# Side chains at the interface of a nanobody and a Fido domain protein

The starting design is a nanobody with no reliably predicted position on its target, a Fido domain-containing protein from Nitrosopumilales.

Target sequence: MIMSFFDGVLTPMDIIVVNRQFCEQLDEPYGLDDPEKLQEIVNEINSYNHLDDKEKAIQKACCLMAGLVFDQPFKNGNKRTSVAISLLLMRIHNYDIKGYKQEEKQKIFYELLENTMMKMEGDKTIRTDIEKFLRENITTI

Starting nanobody: QVQLVESGGGLVQAEGSLRLSCLVSGDIDSKYVLGWYRQAPGKQREFVARINSKDGTDYADSVRGRFTISKDNSKKTLYLQMGSLQPEDTAVYYCRLRGDSSYWGQGTQVTVSS

Predicted starting complex, target first:
Amino acid sequence: MIMSFFDGVLTPMDIIVVNRQFCEQLDEPYGLDDPEKLQEIVNEINSYNHLDDKEKAIQKACCLMAGLVFDQPFKNGNKRTSVAISLLLMRIHNYDIKGYKQEEKQKIFYELLENTMMKMEGDKTIRTDIEKFLRENITTI
Amino acid sequence: QVQLVESGGGLVQAEGSLRLSCLVSGDIDSKYVLGWYRQAPGKQREFVARINSKDGTDYADSVRGRFTISKDNSKKTLYLQMGSLQPEDTAVYYCRLRGDSSYWGQGTQVTVSS
Repeated sequence: MIMSFFDGVLTPMDIIVVNRQFCEQLDEPYGLDDPEKLQEIVNEINSYNHLDDKEKAIQKACCLMAGLVFDQPFKNGNKRTSVAISLLLMRIHNYDIKGYKQEEKQKIFYELLENTMMKMEGDKTIRTDIEKFLRENITTI
Repeated sequence: QVQLVESGGGLVQAEGSLRLSCLVSGDIDSKYVLGWYRQAPGKQREFVARINSKDGTDYADSVRGRFTISKDNSKKTLYLQMGSLQPEDTAVYYCRLRGDSSYWGQGTQVTVSS
């Protein structure tokens, strides 16, 4: 049995590496403007390690998408980074988003994230709208 | 590239008023959020107020009713009207733009004397 570090403790560096790669790919400036917020997001994600696999997939992905998209700790690439790592986290737990490869599903998903960015501080729908989307579209690998 | 320049800070007595400005230069996305944050010495930066591209506004509880955020799209300027100022409002105030990218200004000092 391969003990996957993907079930281990996520670190801010795991997210930073992905964000920097996206910035380099598009020739965009990299910057981490709020390292404390990034650490808070990572701490919350790791707090879900006690849940069953389906709930881990949903809660970790929801936390990451909400945190990166609303709070935007990076200068660039917050949305792209949130999607890439959220999908990885879900797939580590043997889950995926049904139909994600379809252009229409991606468009709906990205519109949800743009709407999240526009929400007000303390709006409970920042999390609940993302969680609802994930629960409605989650599937096993 | 986007740049944000704050101005209008200074020294004011308690119960006084002050208006901060933030000039936004460069091309920005049609969907964005502009905001004010502040940082007192030895404390973490905290949210003060925000206004999105559809003019929706939000405030921290500590300033609600005393501060008013607004923007003038033709002048590319964000404002923070601060009233009923207290010594606890003393901080460096930062302008922030959130969109596809996140940008911060350099800050302007506000000092409220008792």

All structures and binding changes here come from computation rather than laboratory measurement. Residues are numbered sequentially along each chain, without an antibody numbering scheme. Each variant makes a substitution in the template, the best binder design so far, and is compared with it.

## 1. Val33 to Ile

What happens when Val33, in the binder's CDR1 loop, becomes Ile?

Prediction: The substitution is computed to be neutral. Ile33 rests against target Met118, a reasonable hydrophobic pairing, but the template offers no dependable contacts for comparison. Val33 stays.

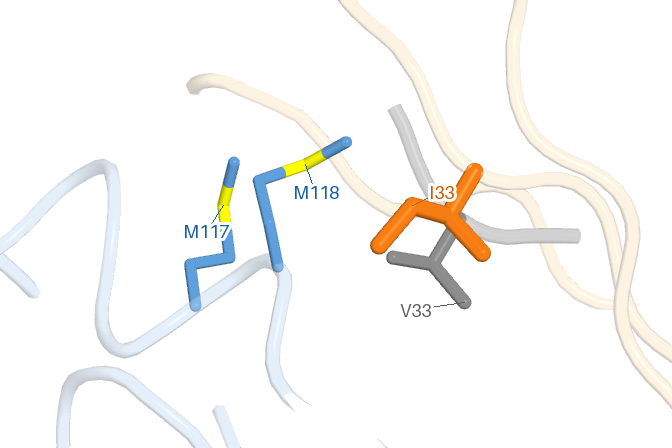
Val33 to Ile, with the old side chain in gray, the new one in orange, and target Met117 and Met118 in blue. Dashes in these pictures mark polar contacts in a single prediction; only those that persist from model to model count as bonds in the text.

## 2. Thr57 to Phe

How does the binder respond to changing Thr57 to Phe in CDR2?

Prediction: Binding is expected to be about the same. The template's placement is uncertain, and in the variant the aromatic ring only grazes target Met120, probably burying little surface. Thr57 stays.

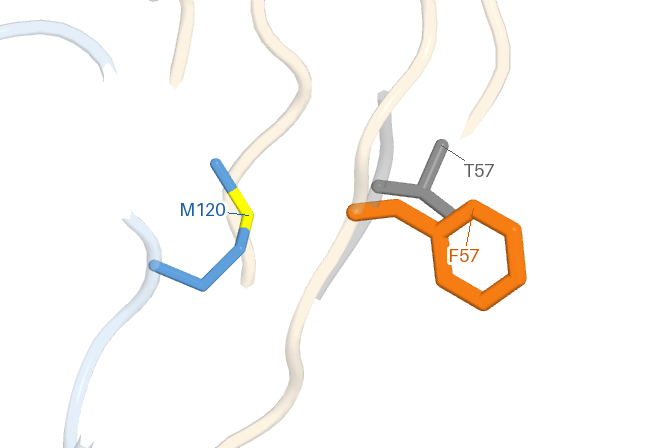
Thr57 to Phe, shown with target Met120.

## 3. Arg98 to Gln

What follows from changing Arg98 to Gln in CDR3?

Prediction: This variant is expected to be a stronger binder and becomes the template. Where the Arg98 design has no settled position, Gln98 now lies against target Gln72. A shorter, neutral amide may suit this polar spot better than a long, positively charged side chain.

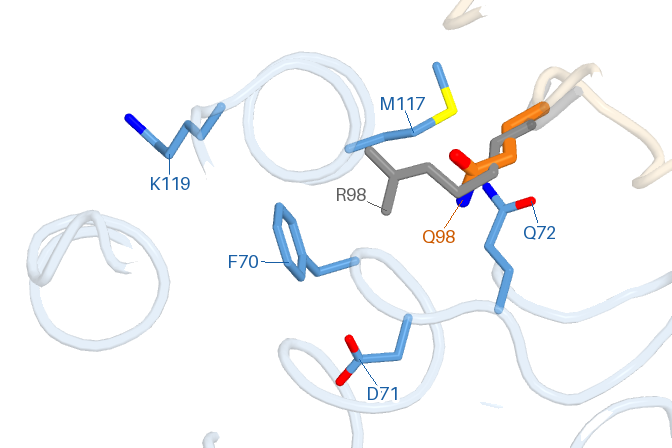
Arg98 to Gln, shown with target Phe70, Asp71, Gln72, Met117 and Lys119.

## 4. Asp58 to Lys

What does reversing a CDR2 charge, Asp58 to Lys, do?

Prediction: The reversal is computed to be unfavorable. Asp58 sits against target Met120 and hydrogen bonds to the backbone of target Glu121, whereas the Lys variant cannot be placed reliably. A positive charge might seem apt near a glutamate, but the existing bond is to the backbone, and Lys may be too long to reproduce it. Asp58 stays.

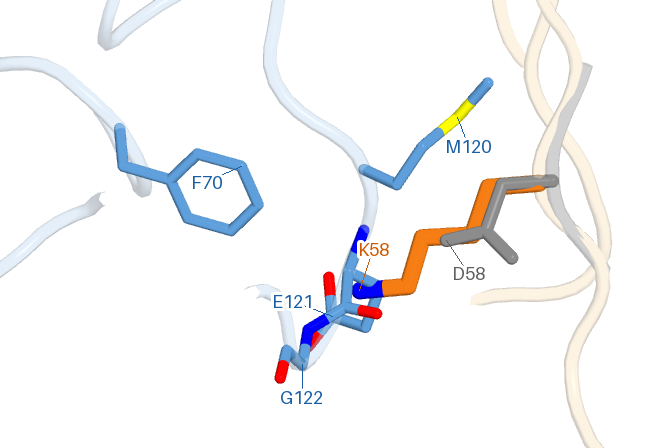
Asp58 to Lys, overlaid on the template's pose, with target Phe70, Met120, Glu121 and Gly122.

## 5. Asp58 to Glu

What if the binder's Asp58 becomes Glu, keeping its charge?

Prediction: A much weaker binder is expected. The fit of Asp58 against target Met120 and Glu121 gives way to an uncertain placement of the whole nanobody. Glu differs by just one methylene group, which suggests that reach matters here. The template is unchanged.

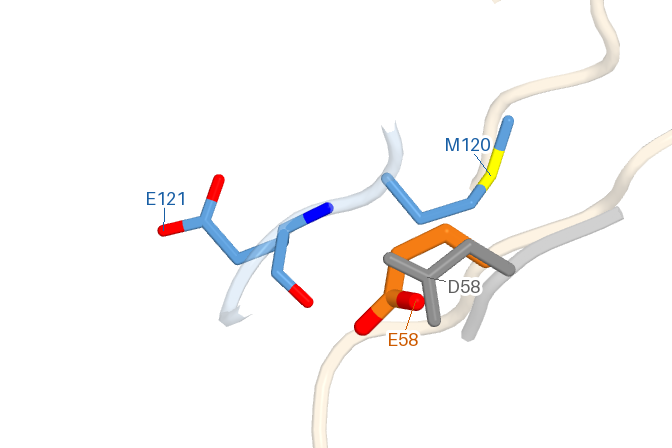
Asp58 to Glu, shown with target Met120 and Glu121.

## 6. Gly99 to Ile

How does Gly99 to Ile in CDR3 fare?

Prediction: It is computed to be strongly unfavorable. Gly99 only brushes target Gln72 and Met117, yet with Ile there is no dependable binding arrangement. The loop may need glycine's backbone freedom, or lack room for a branched side chain. Gly99 stays.

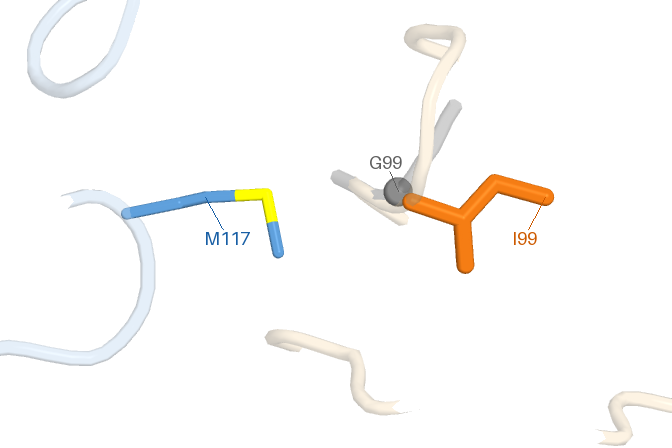
Gly99 to Ile, shown with target Met117.

## 7. Asp58 to Asn

What is the effect of changing the binder's Asp58 to Asn?

Prediction: The substitution is computed to be favorable and is carried forward. Asn58 keeps the contact with target Met120 and the hydrogen bond to the backbone of target Glu121, and now also packs against Glu121. Removing the negative charge at nearly constant size plausibly lets it settle closer to that acidic residue.

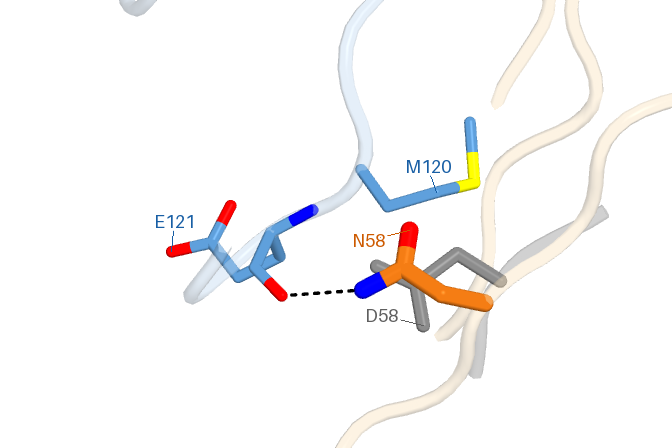
Asp58 to Asn, shown with target Met120 and Glu121.

## 8. Ser102 to Tyr

What comes of changing Ser102 to Tyr in CDR3?

Prediction: This variant is expected to be a far weaker binder. Ser102 lies against target Lys75, their backbones joined by a hydrogen bond, while the Tyr variant has no well-defined position. Backbone pairing requires a close approach, which a large ring may obstruct. Ser102 stays.

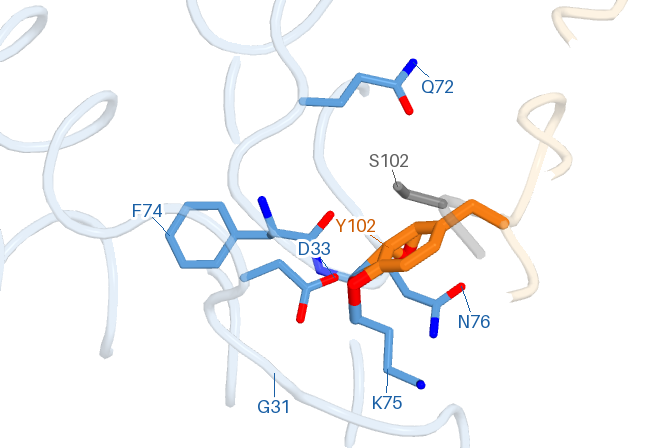
Ser102 to Tyr, shown with target Gly31, Asp33, Gln72, Phe74, Lys75 and Asn76.

## 9. Asn58 to Trp

How does the binder fare when Asn58 becomes Trp?

Prediction: The change is computed to be highly unfavorable. Asn58 fits against target Met120 and Glu121 and bonds to the latter's backbone, but with Trp no reliable complex emerges. Although aromatic rings often pair well with methionine, this site seems to need something short and polar. Asn58 stays.

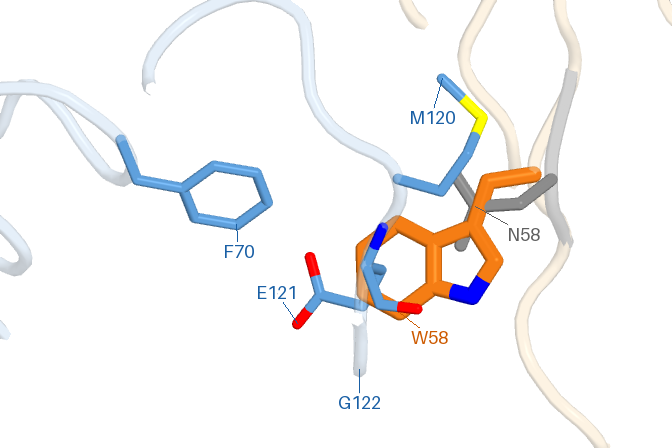
Asn58 to Trp, overlaid on the template's pose, with target Phe70, Met120, Glu121 and Gly122.

## 10. Gly56 to Ser

What happens when Gly56 in CDR2 becomes Ser?

Prediction: A stronger binder is expected, and Ser56 joins the template. Gly56 hardly reaches target Met120, whereas Ser56 packs against it, and binder Arg50 gains contact with the same methionine. The small added side chain appears to help CDR2 fit around Met120.

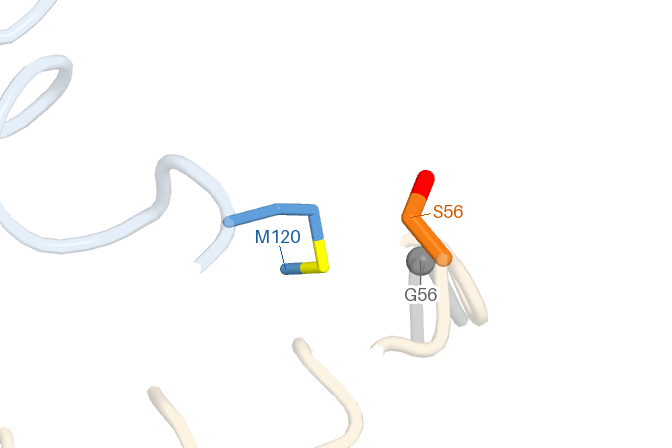
Gly56 to Ser, shown with target Met120.

## 11. Thr57 to Ser

What does removing a methyl group, Thr57 to Ser, do to the binder?

Prediction: The substitution is computed to be favorable and is kept. Both Thr and Ser make only glancing contact with target Met120, so the contacts do not explain the gain.

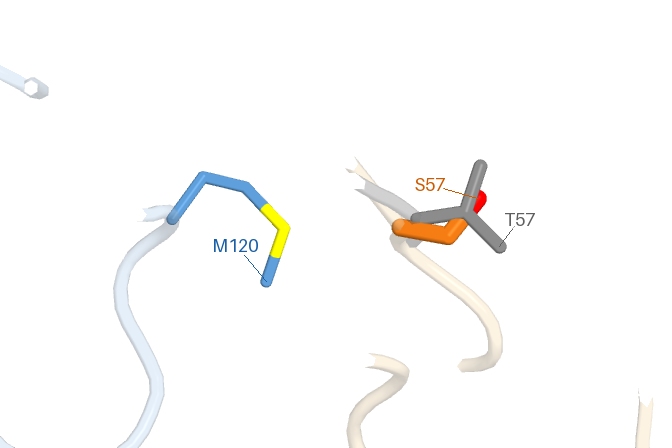
Thr57 to Ser, shown with target Met120.

## 12. Ser102 to Glu

What results when the binder's Ser102 becomes Glu?

Prediction: The variant is expected to be a much weaker binder. Ser102 pairs backbone to backbone with target Lys75, and Glu leaves the nanobody without a trustworthy placement, despite the prospect of charge attraction. As with Tyr, a larger side chain may disturb that pairing. Ser102 stays.

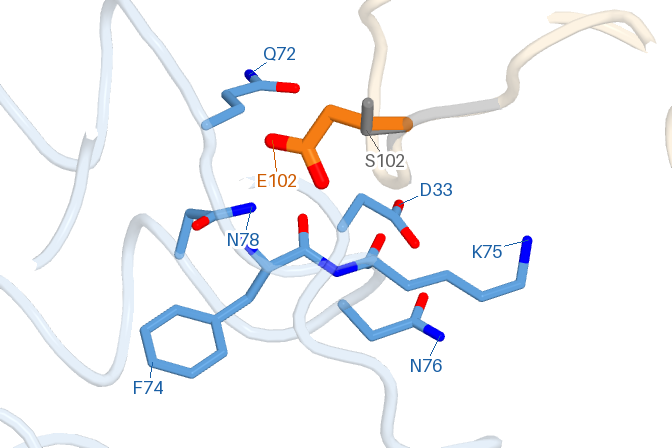
Ser102 to Glu, overlaid on the template's pose, with target Asp33, Gln72, Phe74, Lys75, Asn76 and Asn78.

## 13. Ser53 to Arg

How does Ser53 to Arg in CDR2 affect the design?

Prediction: It is computed to be strongly unfavorable. Either residue just skims target Met118, but contacts disappear elsewhere. Binder Arg45 and Asn52 lose their hydrogen bonds to the backbones of target Asp33 and Met118, respectively, and binder Arg50 loses its salt bridge with target Glu121. The added bulk or charge may shift the whole nanobody. Ser53 stays.

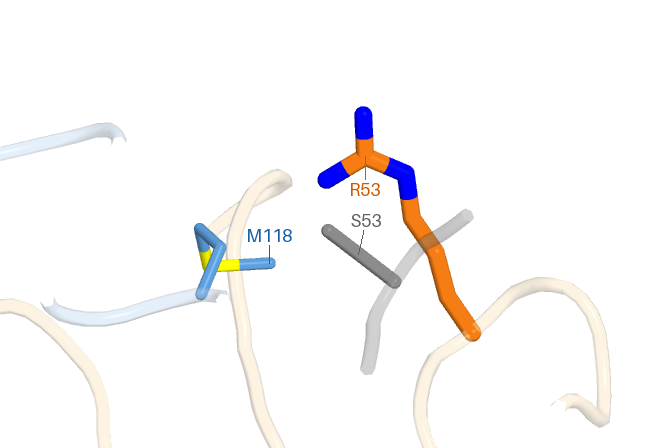
Ser53 to Arg, shown with target Met118.

## 14. Tyr103 to Glu

What is the effect of Tyr103 to Glu in CDR3?

Prediction: Little change in binding is expected. Tyr103 scarcely meets target Lys75, while Glu103 forms a salt bridge with it. However, hydrogen bonds are lost between the backbone of binder Gly99 and target Gln72, and between binder Ser101 and target Asn76. The gain and losses may cancel. Tyr103 stays.

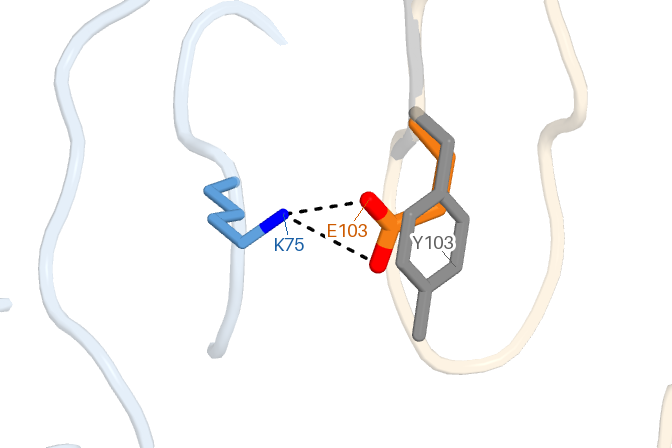
Tyr103 to Glu, shown with target Lys75.

## 15. Ser56 to Thr

What does adding a methyl group, Ser56 to Thr, do to the binder?

Prediction: The substitution is computed to be roughly neutral. Thr rests on target Met120 as Ser does, so either small side chain seems adequate. The backbone of binder Ser102 gains a hydrogen bond to target Lys75, without evident benefit. Ser56 stays.

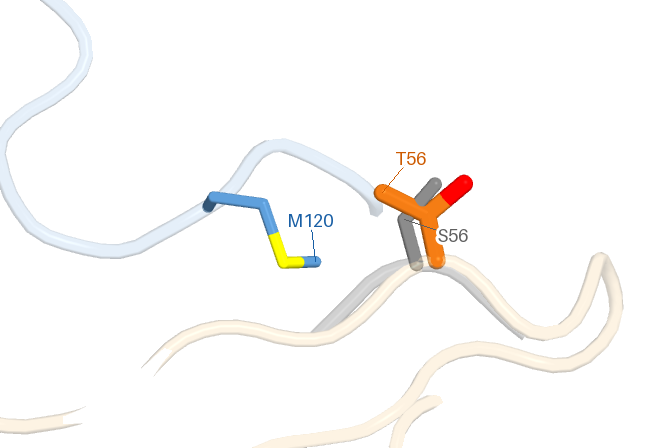
Ser56 to Thr, shown with target Met120.

## 16. Asn58 to Phe

What happens when the binder's Asn58 becomes Phe?

Prediction: A far weaker binder is expected. Phe58 still lies against target Met120 and Glu121, but its ring cannot make Asn's hydrogen bond to the Glu121 backbone. Binder Arg50 loses its salt bridge with target Glu121 and its bond to the backbone of target Lys119, and binder Gln44 no longer packs against target Glu36. The ring apparently disrupts a polar network that packing cannot replace. Asn58 stays.

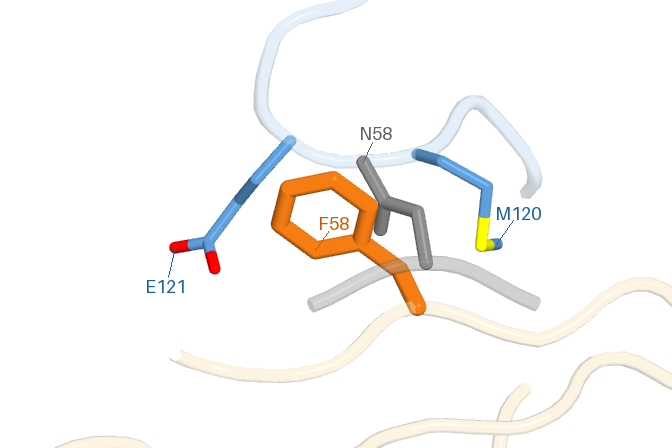
Asn58 to Phe, shown with target Met120 and Glu121.

## The resulting design

The best design is variant 11, which combines Gly56 to Ser, Thr57 to Ser, Asp58 to Asn and Arg98 to Gln. It has a confidently predicted interface and is expected to be a far stronger binder than the starting nanobody.

Final sequence: QVQLVESGGGLVQAEGSLRLSCLVSGDIDSKYVLGWYRQAPGKQREFVARINSKDSSNYADSVRGRFTISKDNSKKTLYLQMGSLQPEDTAVYYCRLQGDSSYWGQGTQVTVSS

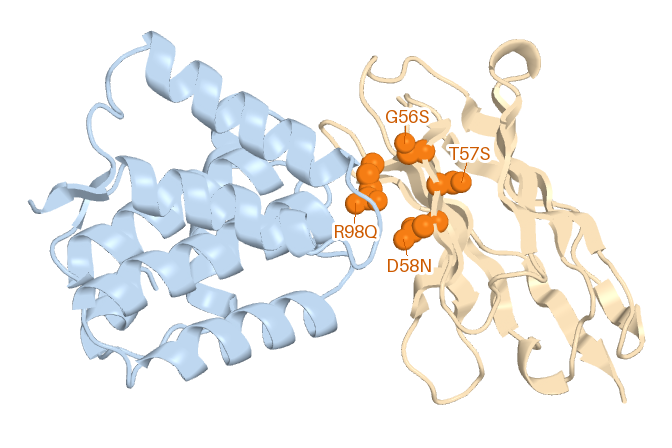
The whole final complex, with the target in pale blue, the binder in pale orange, and side chains that differ from the start as orange spheres.

## What this target wants from a binder

The predictions favor a binder that covers the target's methionines and hydrogen bonds to its backbone. Binder Lys31, Val33, Asn52 and Lys54 lie against target Met118, while binder Arg50, Asn52, Ser56 and Asn58 surround target Met120. Arg50, Asn52 and Asn58 also bond to the target backbone in this stretch. Positive side chains at binder positions 31 and 50 form salt bridges with target Glu114 and Glu121, respectively.

A more polar patch, from target Phe70 to Asn76, takes hydrogen bonds from binder Arg96, Gln98, Gly99, Ser101 and Ser102. The nanobody framework contributes too: Gln44 meets target Glu36, Arg45 and Trp104 meet target Asp33, and Phe47 rests on target Glu121.

Among the binder residues tried, the predictions favor short, neutral, polar Asn at 58, Gln at 98, Ser or Thr at 56, and Ser at 57. They argue against long or aromatic side chains at 58 and against bulky replacements for Ser53, Gly99 or Ser102. A residue with little direct contact is not necessarily free to change, and a new salt bridge may bring no predicted gain if neighboring hydrogen bonds are lost.